# Editing a nanobody against a YbaK-domain protein

The target is a YbaK/aminoacyl-tRNA synthetase-associated domain-containing protein.

Target sequence: MNTQDLYENNIKLLKSLNVQFKECTSEPVLSYETAEKVRKEFGLTGTESKSLFLKAKDGKYYMFVSVEGKRADFEKIKDKLGVKISVASQEELKSQTGCEPYCAIPFGYPKEITILIDPEIYNQQKFIFSPGPTEKTIEIAGKDVEIIFSALPNNKIRL

Starting nanobody, numbered sequentially along the chain: QVQLVESGGGLVQAGGSLRLSCAASGFSLYGGYAWWYRQAPGKEREWVAAIFPKWGQKWYADSVKGRFTISRDNAKNTVYLQMNSLKPEDTAVYYCNVDKPEDDGRTPHYWGQGTQVTVSA

A model of the two together, with the target as the first chain:
């Protein structure tokens, strides 16, 4: 799976759910400063997503999904899962999901990856995320976030 | 202590070339992204190029594609920007920026002090 496959999975899901979205093409979004520049350039007013790829000591993979500015609380996650977790390697991120290094995305990767949901993602007026390719940015209405996550084939754990 | 030292700037005539270096200490460039930015007087800081040094994957702003090349030497913990076919509009202070991913999901960014590039007509 590569970033083009992730993109196609994202777009197919959005269209199948009749979710309206704004898609922007830009310079690669690999930093906070670039993400902010892209938001200003395209008039995006939503909250930027944050995703972090995790590995549990038992070998299972998780995607932590939240909003920019929040940090993953590893102790809370450990307590919820009953197993110690750590940040997966960037090689594991690429091989398991197809994401570029440090560019984990909120959805579109294989169903074997369990999503750890920070419920704050459901409290946004608009939600901004990458569909895989670093040159692409998507904004949706906040009301559609829960619709998308409910439709995903991945197991989901609300934190 | 993380330190980034840019060098290689200077005065050059239009059409000329310069090679900028960003040497990192206290931090390995291998596991993160490295970036070149520039800022002309009175303008916002502008992204120029990026590299993932571990894999050598590269990105360029449209304004510099075909003229600039970002590269790395992992053994020297150094990232380069080869600037060819320079134009007066390339005149700016050039900054190196690198990230340092942390196990807790933080990604601190570090900035160098910059190196001046001046391209005369």
């Amino acid at each position: 799976m590569n970033t083009q496959d992730l993109y196609e999975n994202n777009i197919k899901l959005l269209k199948s759910l009749n979710v309206q979205f704004k898609e922007c093409t830009s310079e690669p979004v690999l930093s906070y400063e670039t993400a902010e520049k892209v938001r200003k350039e395209f008039g995006l007013t939503g909250t930027e997503s944050k995703s972090l790829f995790l590995k549990a000591k038992d070998g299972k993979y998780y995607m932590f999904v939240s909003v920019e500015g929040k940090r993953a609380d590893f102790e809370k996650i450990k307590d919820k899962l009953g197993v110690k977790i750590s940040v997966a390697s960037q090689e594991e991120l690429k091989s398991q999901t197809g994401c570029e290094p440090y560019c984990a995305i909120p959805f579109g990767y294989p169903k074997e990856i369990t999503i750890l949901i920070d419920p704050e993602i459901y409290n946004q007026q608009k939600f901004i995320f990458s569909p895989g390719p670093t040159e692409k940015t998507i904004e949706i209405a906040g009301k559609d976030v829960e619709i998308i996550f409910s439709a995903l084939p991945n197991n989901k754990i609300r934190l | 202590q993380v330190q980034l030292v840019e060098s290689g700037g200077g005065l050059v005539q239009a059409g000329g070339s310069l090679r900028l270096s960003c040497a990192a200490s206290g931090f390995s460039l291998y596991g993160g992204y490295a970036w070149w930015y520039r800022q002309a007087p009175g303008k916002e800081r502008e992204w120029v190029a990026a590299i993932f040094p571990k894999w050598g994957q590269k990105w360029y702003a449209d304004s510099v594609k075909g003229r600039f090349t970002i590269s790395r030497d992992n053994a020297k913990n150094t990232v380069y920007l080869q600037m060819n076919s320079l134009k007066p509009e390339d005149t700016a202070v050039y900054y190196c920026n690198v990230d340092k991913p942390e196990d807790d999901g933080r990604t601190p960014h570090y900035w160098g002090q910059g190196t001046q590039v001046t391209v005369s007509a």

All structures and binding effects described here are computed, not measured.

## CDR2 and CDR3 contacts

The first mutant changes Phe52 to Leu in CDR2 of the starting design, which serves as the reference. Phe52 rests against the target's loop residues Pro101 and Tyr102. Predicted binding is reduced, and the mutant cannot be placed reliably on the target. Leucine is still hydrophobic, so the loop may need the broad, flat face of a ring.

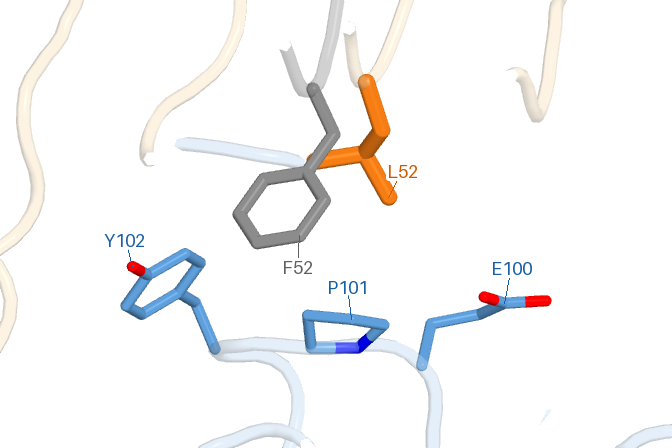
Phe52 to Leu near target Glu100, Pro101 and Tyr102, with the old side chain in gray, the new one in orange and target residues in blue. Here and below, any dashes link polar atoms that lie close in one sampled model; only those that persist from model to model count as bonds in the text.

In CDR3, the edit is Gly105 to Ser, where the glycine only grazes target Leu52. Predicted binding is essentially unchanged, and the reference stays. The serine brushes target Arg71, binder Asp103 settles against target Val87, and binder Asp104 meets target Arg71 while its backbone hydrogen-bonds to target Lys50. Framework Trp111 loses contact with target Glu33, so gains and losses may cancel.

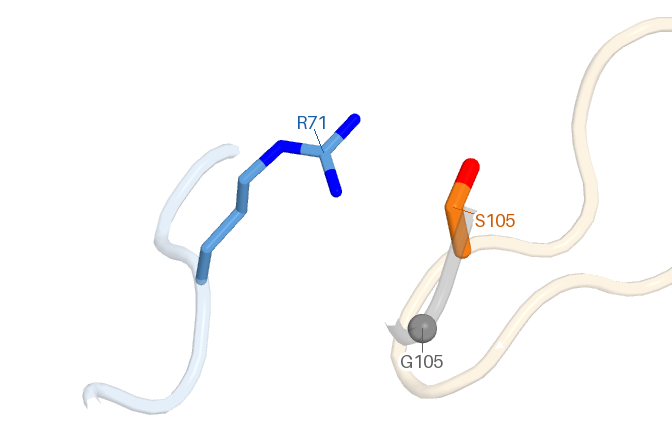
Gly105 to Ser near target Arg71, with the old binder laid onto the new pose.

Gln57 to Phe replaces a CDR2 side chain that hydrogen-bonds to target Glu100. This mutant is predicted to bind more weakly, and its placement is uncertain. A phenyl ring cannot donate that bond and probably makes a poor neighbor for a carboxylate.

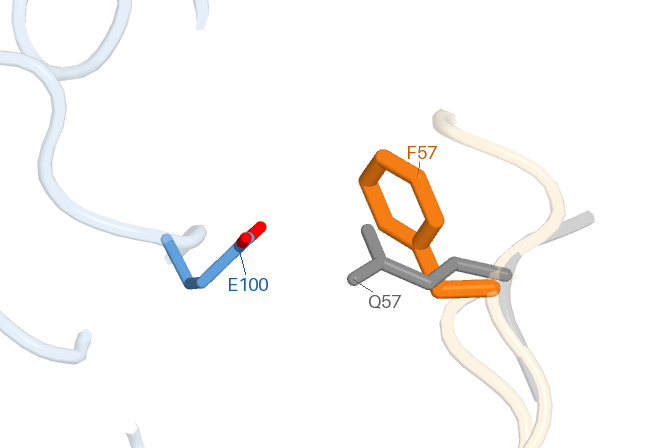
Gln57 to Phe near target Glu100, with the mutant laid onto the earlier design's pose.

## Around the target's Leu30 and Pro101 loops

One mutant combines Gly31 to Glu in CDR1 with His109 to Arg in CDR3. The glycine's backbone hydrogen-bonds to target Tyr102, and the histidine lies against target Ser31. Together the edits are expected to hurt. No dependable complex emerges; both add long, charged side chains, and either could be responsible.

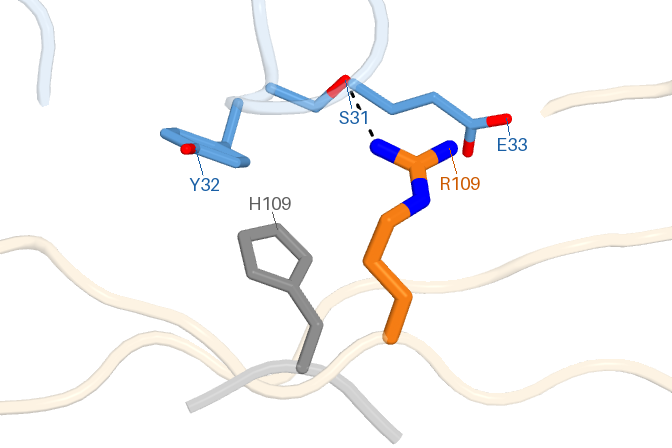
His109 to Arg near target Ser31, Tyr32 and Glu33.

Tyr33 to His and Trp35 to Met come together in CDR1. Tyr33 contacts target Leu30, Pro101 and Tyr102 and hydrogen-bonds to the backbone of that proline, while Trp35 covers target Leu30 and Ser31. Predicted binding falls, leaving the docking unresolved. Shrinking both aromatics may uncover Leu30, though their effects cannot be separated.

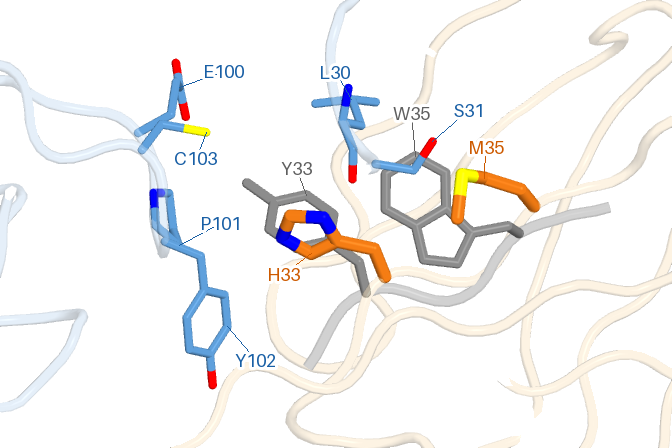
Tyr33 to His and Trp35 to Met near target Leu30, Ser31 and Glu100 through Cys103.

Tyr33 to Asn with Phe52 to Ala alters two binder rings that both touch target Pro101 and Tyr102. The mutant is predicted to bind more weakly and has no trustworthy pose. These small replacements presumably leave too little surface to cradle the loop.

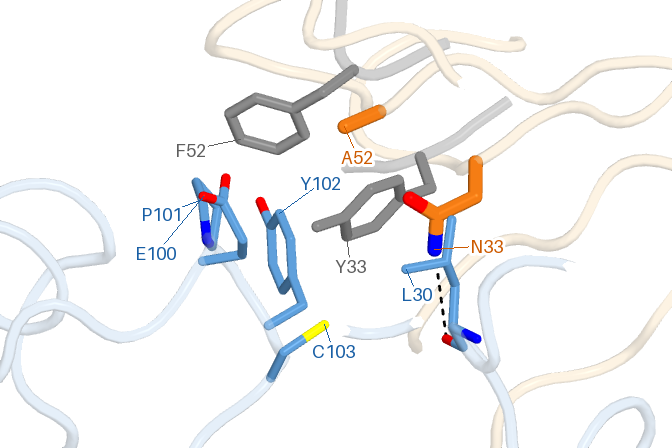
Tyr33 to Asn and Phe52 to Ala near target Leu30 and Glu100 through Cys103.

Phe52 to Leu returns, now with the binder's own Pro101 to Val in CDR3. Both original residues lean on target Tyr102, and Phe52 also on target Pro101. Predicted binding is reduced, again without a clear binding mode. The leucine is already unfavorable alone, so this says little about the valine.

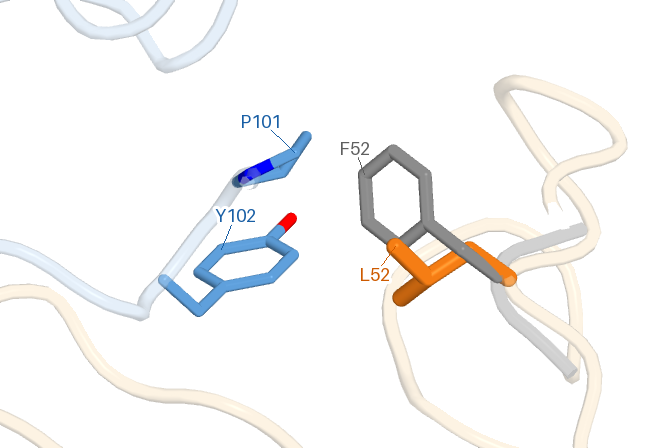
Phe52 to Leu near target Pro101 and Tyr102.

Phe52 to Met puts a flexible chain where the ring meets target Pro101 and Tyr102. The edit is expected to hurt, and the model finds no convincing fit. With leucine and methionine both falling short, aromatic shape seems to matter beyond hydrophobicity.

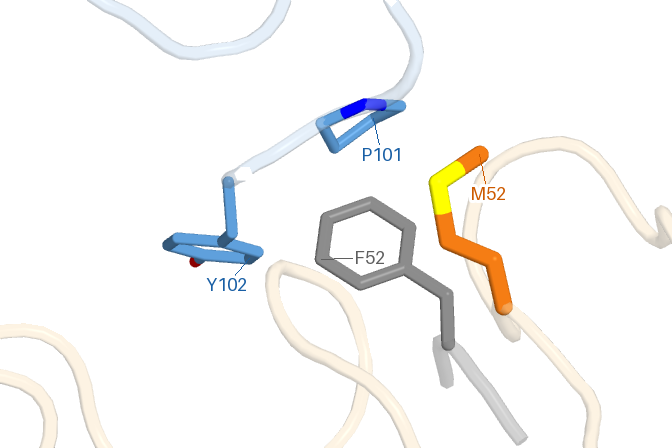
Phe52 to Met near target Pro101 and Tyr102.

Tyr33 to Phe removes just the hydroxyl from the binder residue that spans target Leu30, Pro101 and Tyr102 and bonds to the proline's backbone. Predicted binding drops, and the pose becomes uncertain. Because the ring remains, the hydroxyl's hydrogen bond is the likely missing piece.

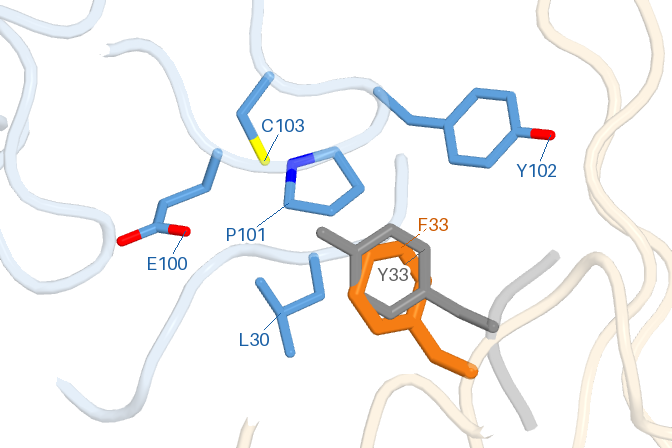
Tyr33 to Phe near target Leu30 and Glu100 through Cys103.

In CDR2, Trp59 to Arg replaces an indole lying over target Pro28 and Leu30. This mutant is predicted to bind more weakly, with no well-defined complex. A flexible, charged side chain is probably a poor cover for that nonpolar patch.

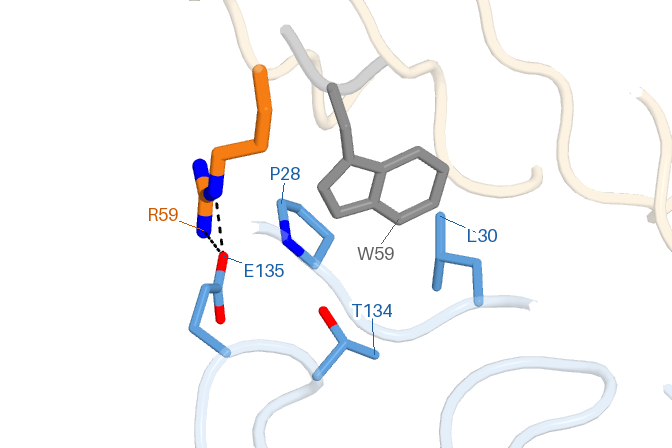
Trp59 to Arg near target Pro28, Leu30, Thr134 and Glu135.

Tyr33 to Pro again edits the binder's link between target Leu30 and the Pro101–Tyr102 pair. Predicted binding is reduced, and the nanobody's position is left in doubt. Proline may distort the backbone, but like every replacement tried here, it also cannot put a hydroxyl where tyrosine does.

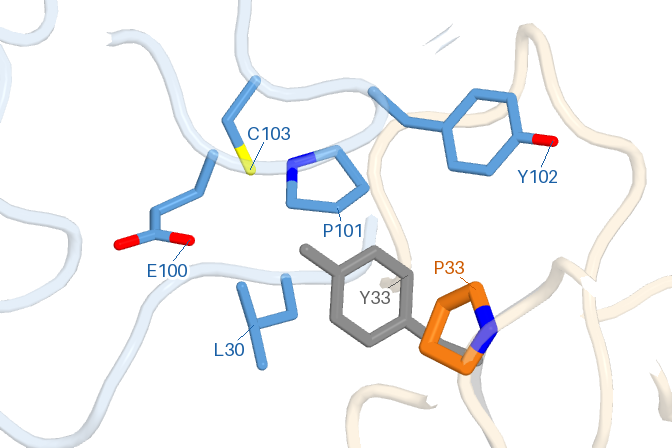
Tyr33 to Pro near target Leu30 and Glu100 through Cys103, with the mutant laid onto the earlier design's pose.

## The target's Glu91 helix

Trp55 to Val shortens a CDR2 residue that touches target Glu91 and Lys94 in a helix and target Pro101 in the adjoining loop. The edit is expected to hurt, and no reliable pose results. Valine is probably too small to bridge helix and loop.

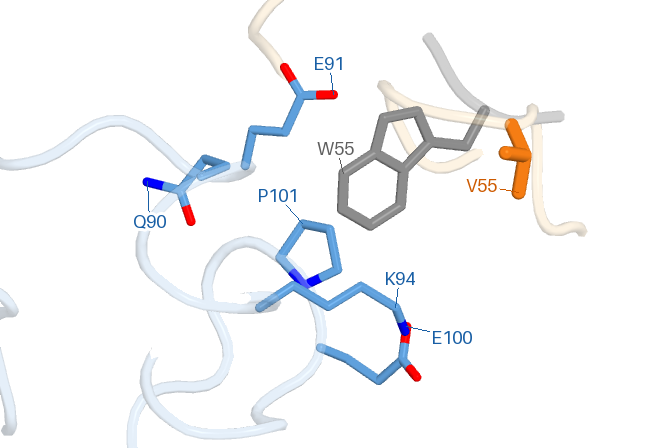
Trp55 to Val near target Gln90, Glu91, Lys94, Glu100 and Pro101.

## CDR1 and CDR3 near target Tyr102 and Val87

Gly31 to Asn is paired with Asp103 to Pro. Binder Gly31 hydrogen-bonds through its backbone to target Tyr102, and binder Asp103 only skims Val87 on a target strand. Predicted binding is improved, and this mutant becomes the reference, carrying both edits forward. Asn31 keeps the backbone bond and Pro103 still only skims Val87, so the contacts do not explain the gain. Proline might stiffen CDR3, but neither edit is tested alone.

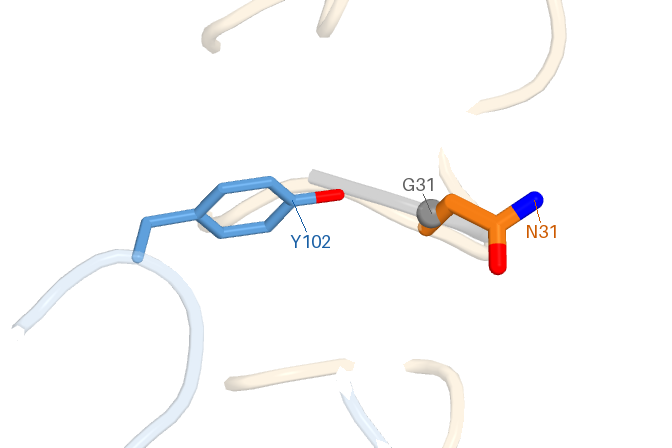
Gly31 to Asn near target Tyr102.

Gly105 to Ser is now made in this reference, where the glycine lightly touches target Leu52 and Val87. The mutant is predicted to bind much more tightly and takes over as the reference. Ser105 itself only brushes target Lys50, but its neighbors shift: binder Pro103 packs against target Val87, and binder Asp104 gains a salt bridge and a backbone hydrogen bond to Lys50. Binder Arg106 leaves the like-charged target Arg71, while binder Tyr33 loses its contact with target Tyr102. Serine probably acts by reshaping CDR3. Since it makes no predicted difference in the starting design, its benefit appears to depend on Pro103, Asn31 or both.

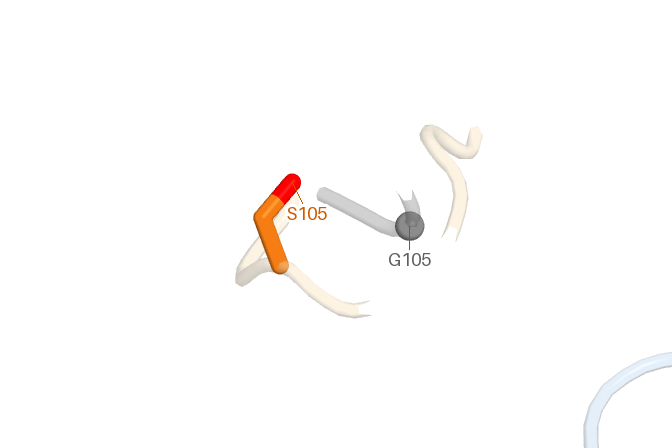
Gly105 to Ser, with the old binder laid onto the new pose and no target residue close enough to be drawn.

The binder's Pro101 to Leu edits a CDR3 residue resting on target Tyr102. Predicted binding is reduced, so the proline stays. Leucine touches the same tyrosine, and the contacts offer no explanation; proline's restraint on the loop may be what counts.

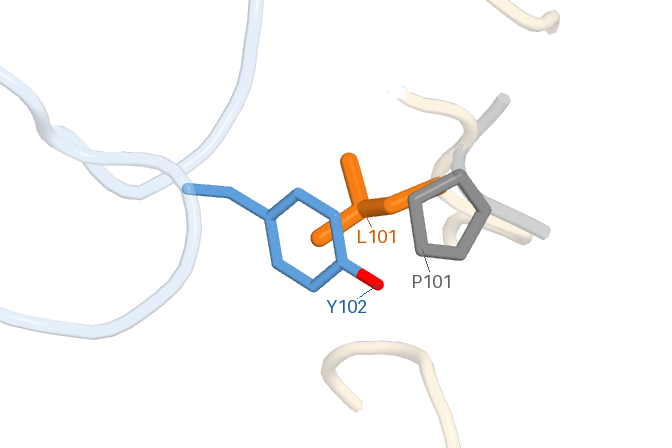
Binder Pro101 to Leu near target Tyr102.

## Polar contacts at target Glu100 and Glu33

Gln57 to Lys changes the CDR2 residue that hydrogen-bonds to target Glu100. This edit is expected to help, and the mutant becomes the reference. Lys57 forms a salt bridge with Glu100, and binder Trp59 gains a hydrogen bond to target Thr134, although binder Phe52 slips off target Tyr102. Charge pairing is the likely reason, consistent with the weaker prediction for nonpolar phenylalanine here.

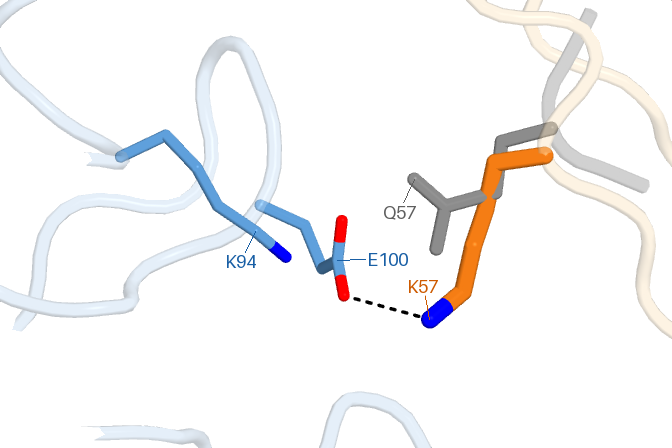
Gln57 to Lys near target Lys94 and Glu100.

His109 to Ala trims a CDR3 side chain that, in the reference, hydrogen-bonds to target Ser31 and Glu33 and packs against the latter at the start of a helix. Predicted binding is sharply reduced, and the edit is dropped. Alanine makes no lasting contact with the target. Binder Arg106 also loses its salt bridge to target Glu36, and packing on target Glu100 passes from binder Trp59 to Lys57. The histidine probably anchors this end of CDR3 through its size and polar ring, a fit that arginine in the earlier paired mutant may also lack.

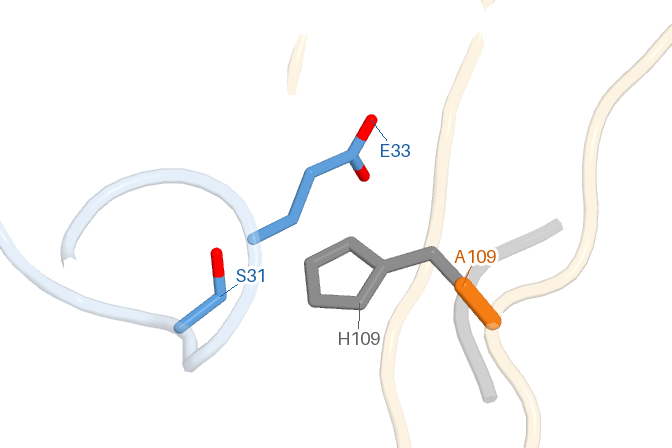
His109 to Ala near target Ser31 and Glu33.

## What the target favors

The best design overall carries Gly31 to Asn, Gln57 to Lys, Asp103 to Pro and Gly105 to Ser. It is predicted to bind far more tightly than the start, with a confidently modelled interface.

Final sequence: QVQLVESGGGLVQAGGSLRLSCAASGFSLYNGYAWWYRQAPGKEREWVAAIFPKWGKKWYADSVKGRFTISRDNAKNTVYLQMNSLKPEDTAVYYCNVDKPEPDSRTPHYWGQGTQVTVSA

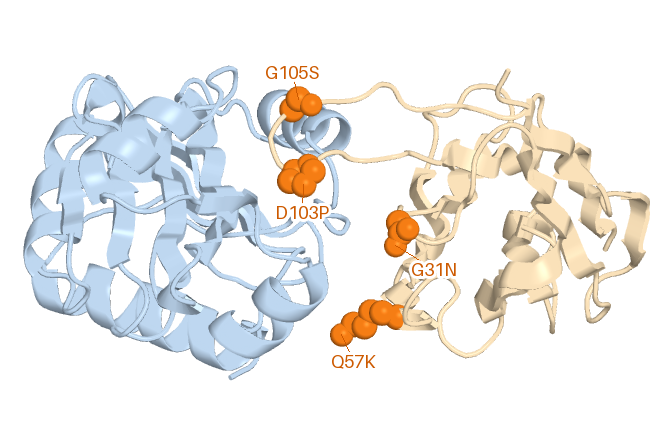
The final complex, with the target in pale blue, the binder in pale orange and the side chains that differ from the start as orange spheres.

The predictions favor an aromatic core over the target's Pro28, Leu30 and Pro101. Binder position 33 calls for tyrosine, with its hydroxyl reaching the target backbone, position 52 for a phenyl ring, and positions 55 and 59 for tryptophan. Binder Trp35 and framework Trp47 extend this surface, though Trp35 is never edited alone and Trp47 not at all.

Around that core, the models favor polar partners: lysine at binder position 57 for target Glu100, and histidine at 109 for target Ser31 and Glu33. The final model also pairs binder Asp104 with target Lys50, binder Lys54 with target Glu91, and binder Arg106 with target Glu36 and Glu68, although that arginine sits near the like-charged target Arg39. In CDR3, the predictions favor keeping Pro101 and adding Ser105 in a binder that already has Pro103 and Asn31, probably for loop shape more than direct contact.

They disfavor smaller or nonaromatic replacements in the core, removing the Tyr33 hydroxyl, putting a nonpolar ring beside target Glu100, and cutting back His109.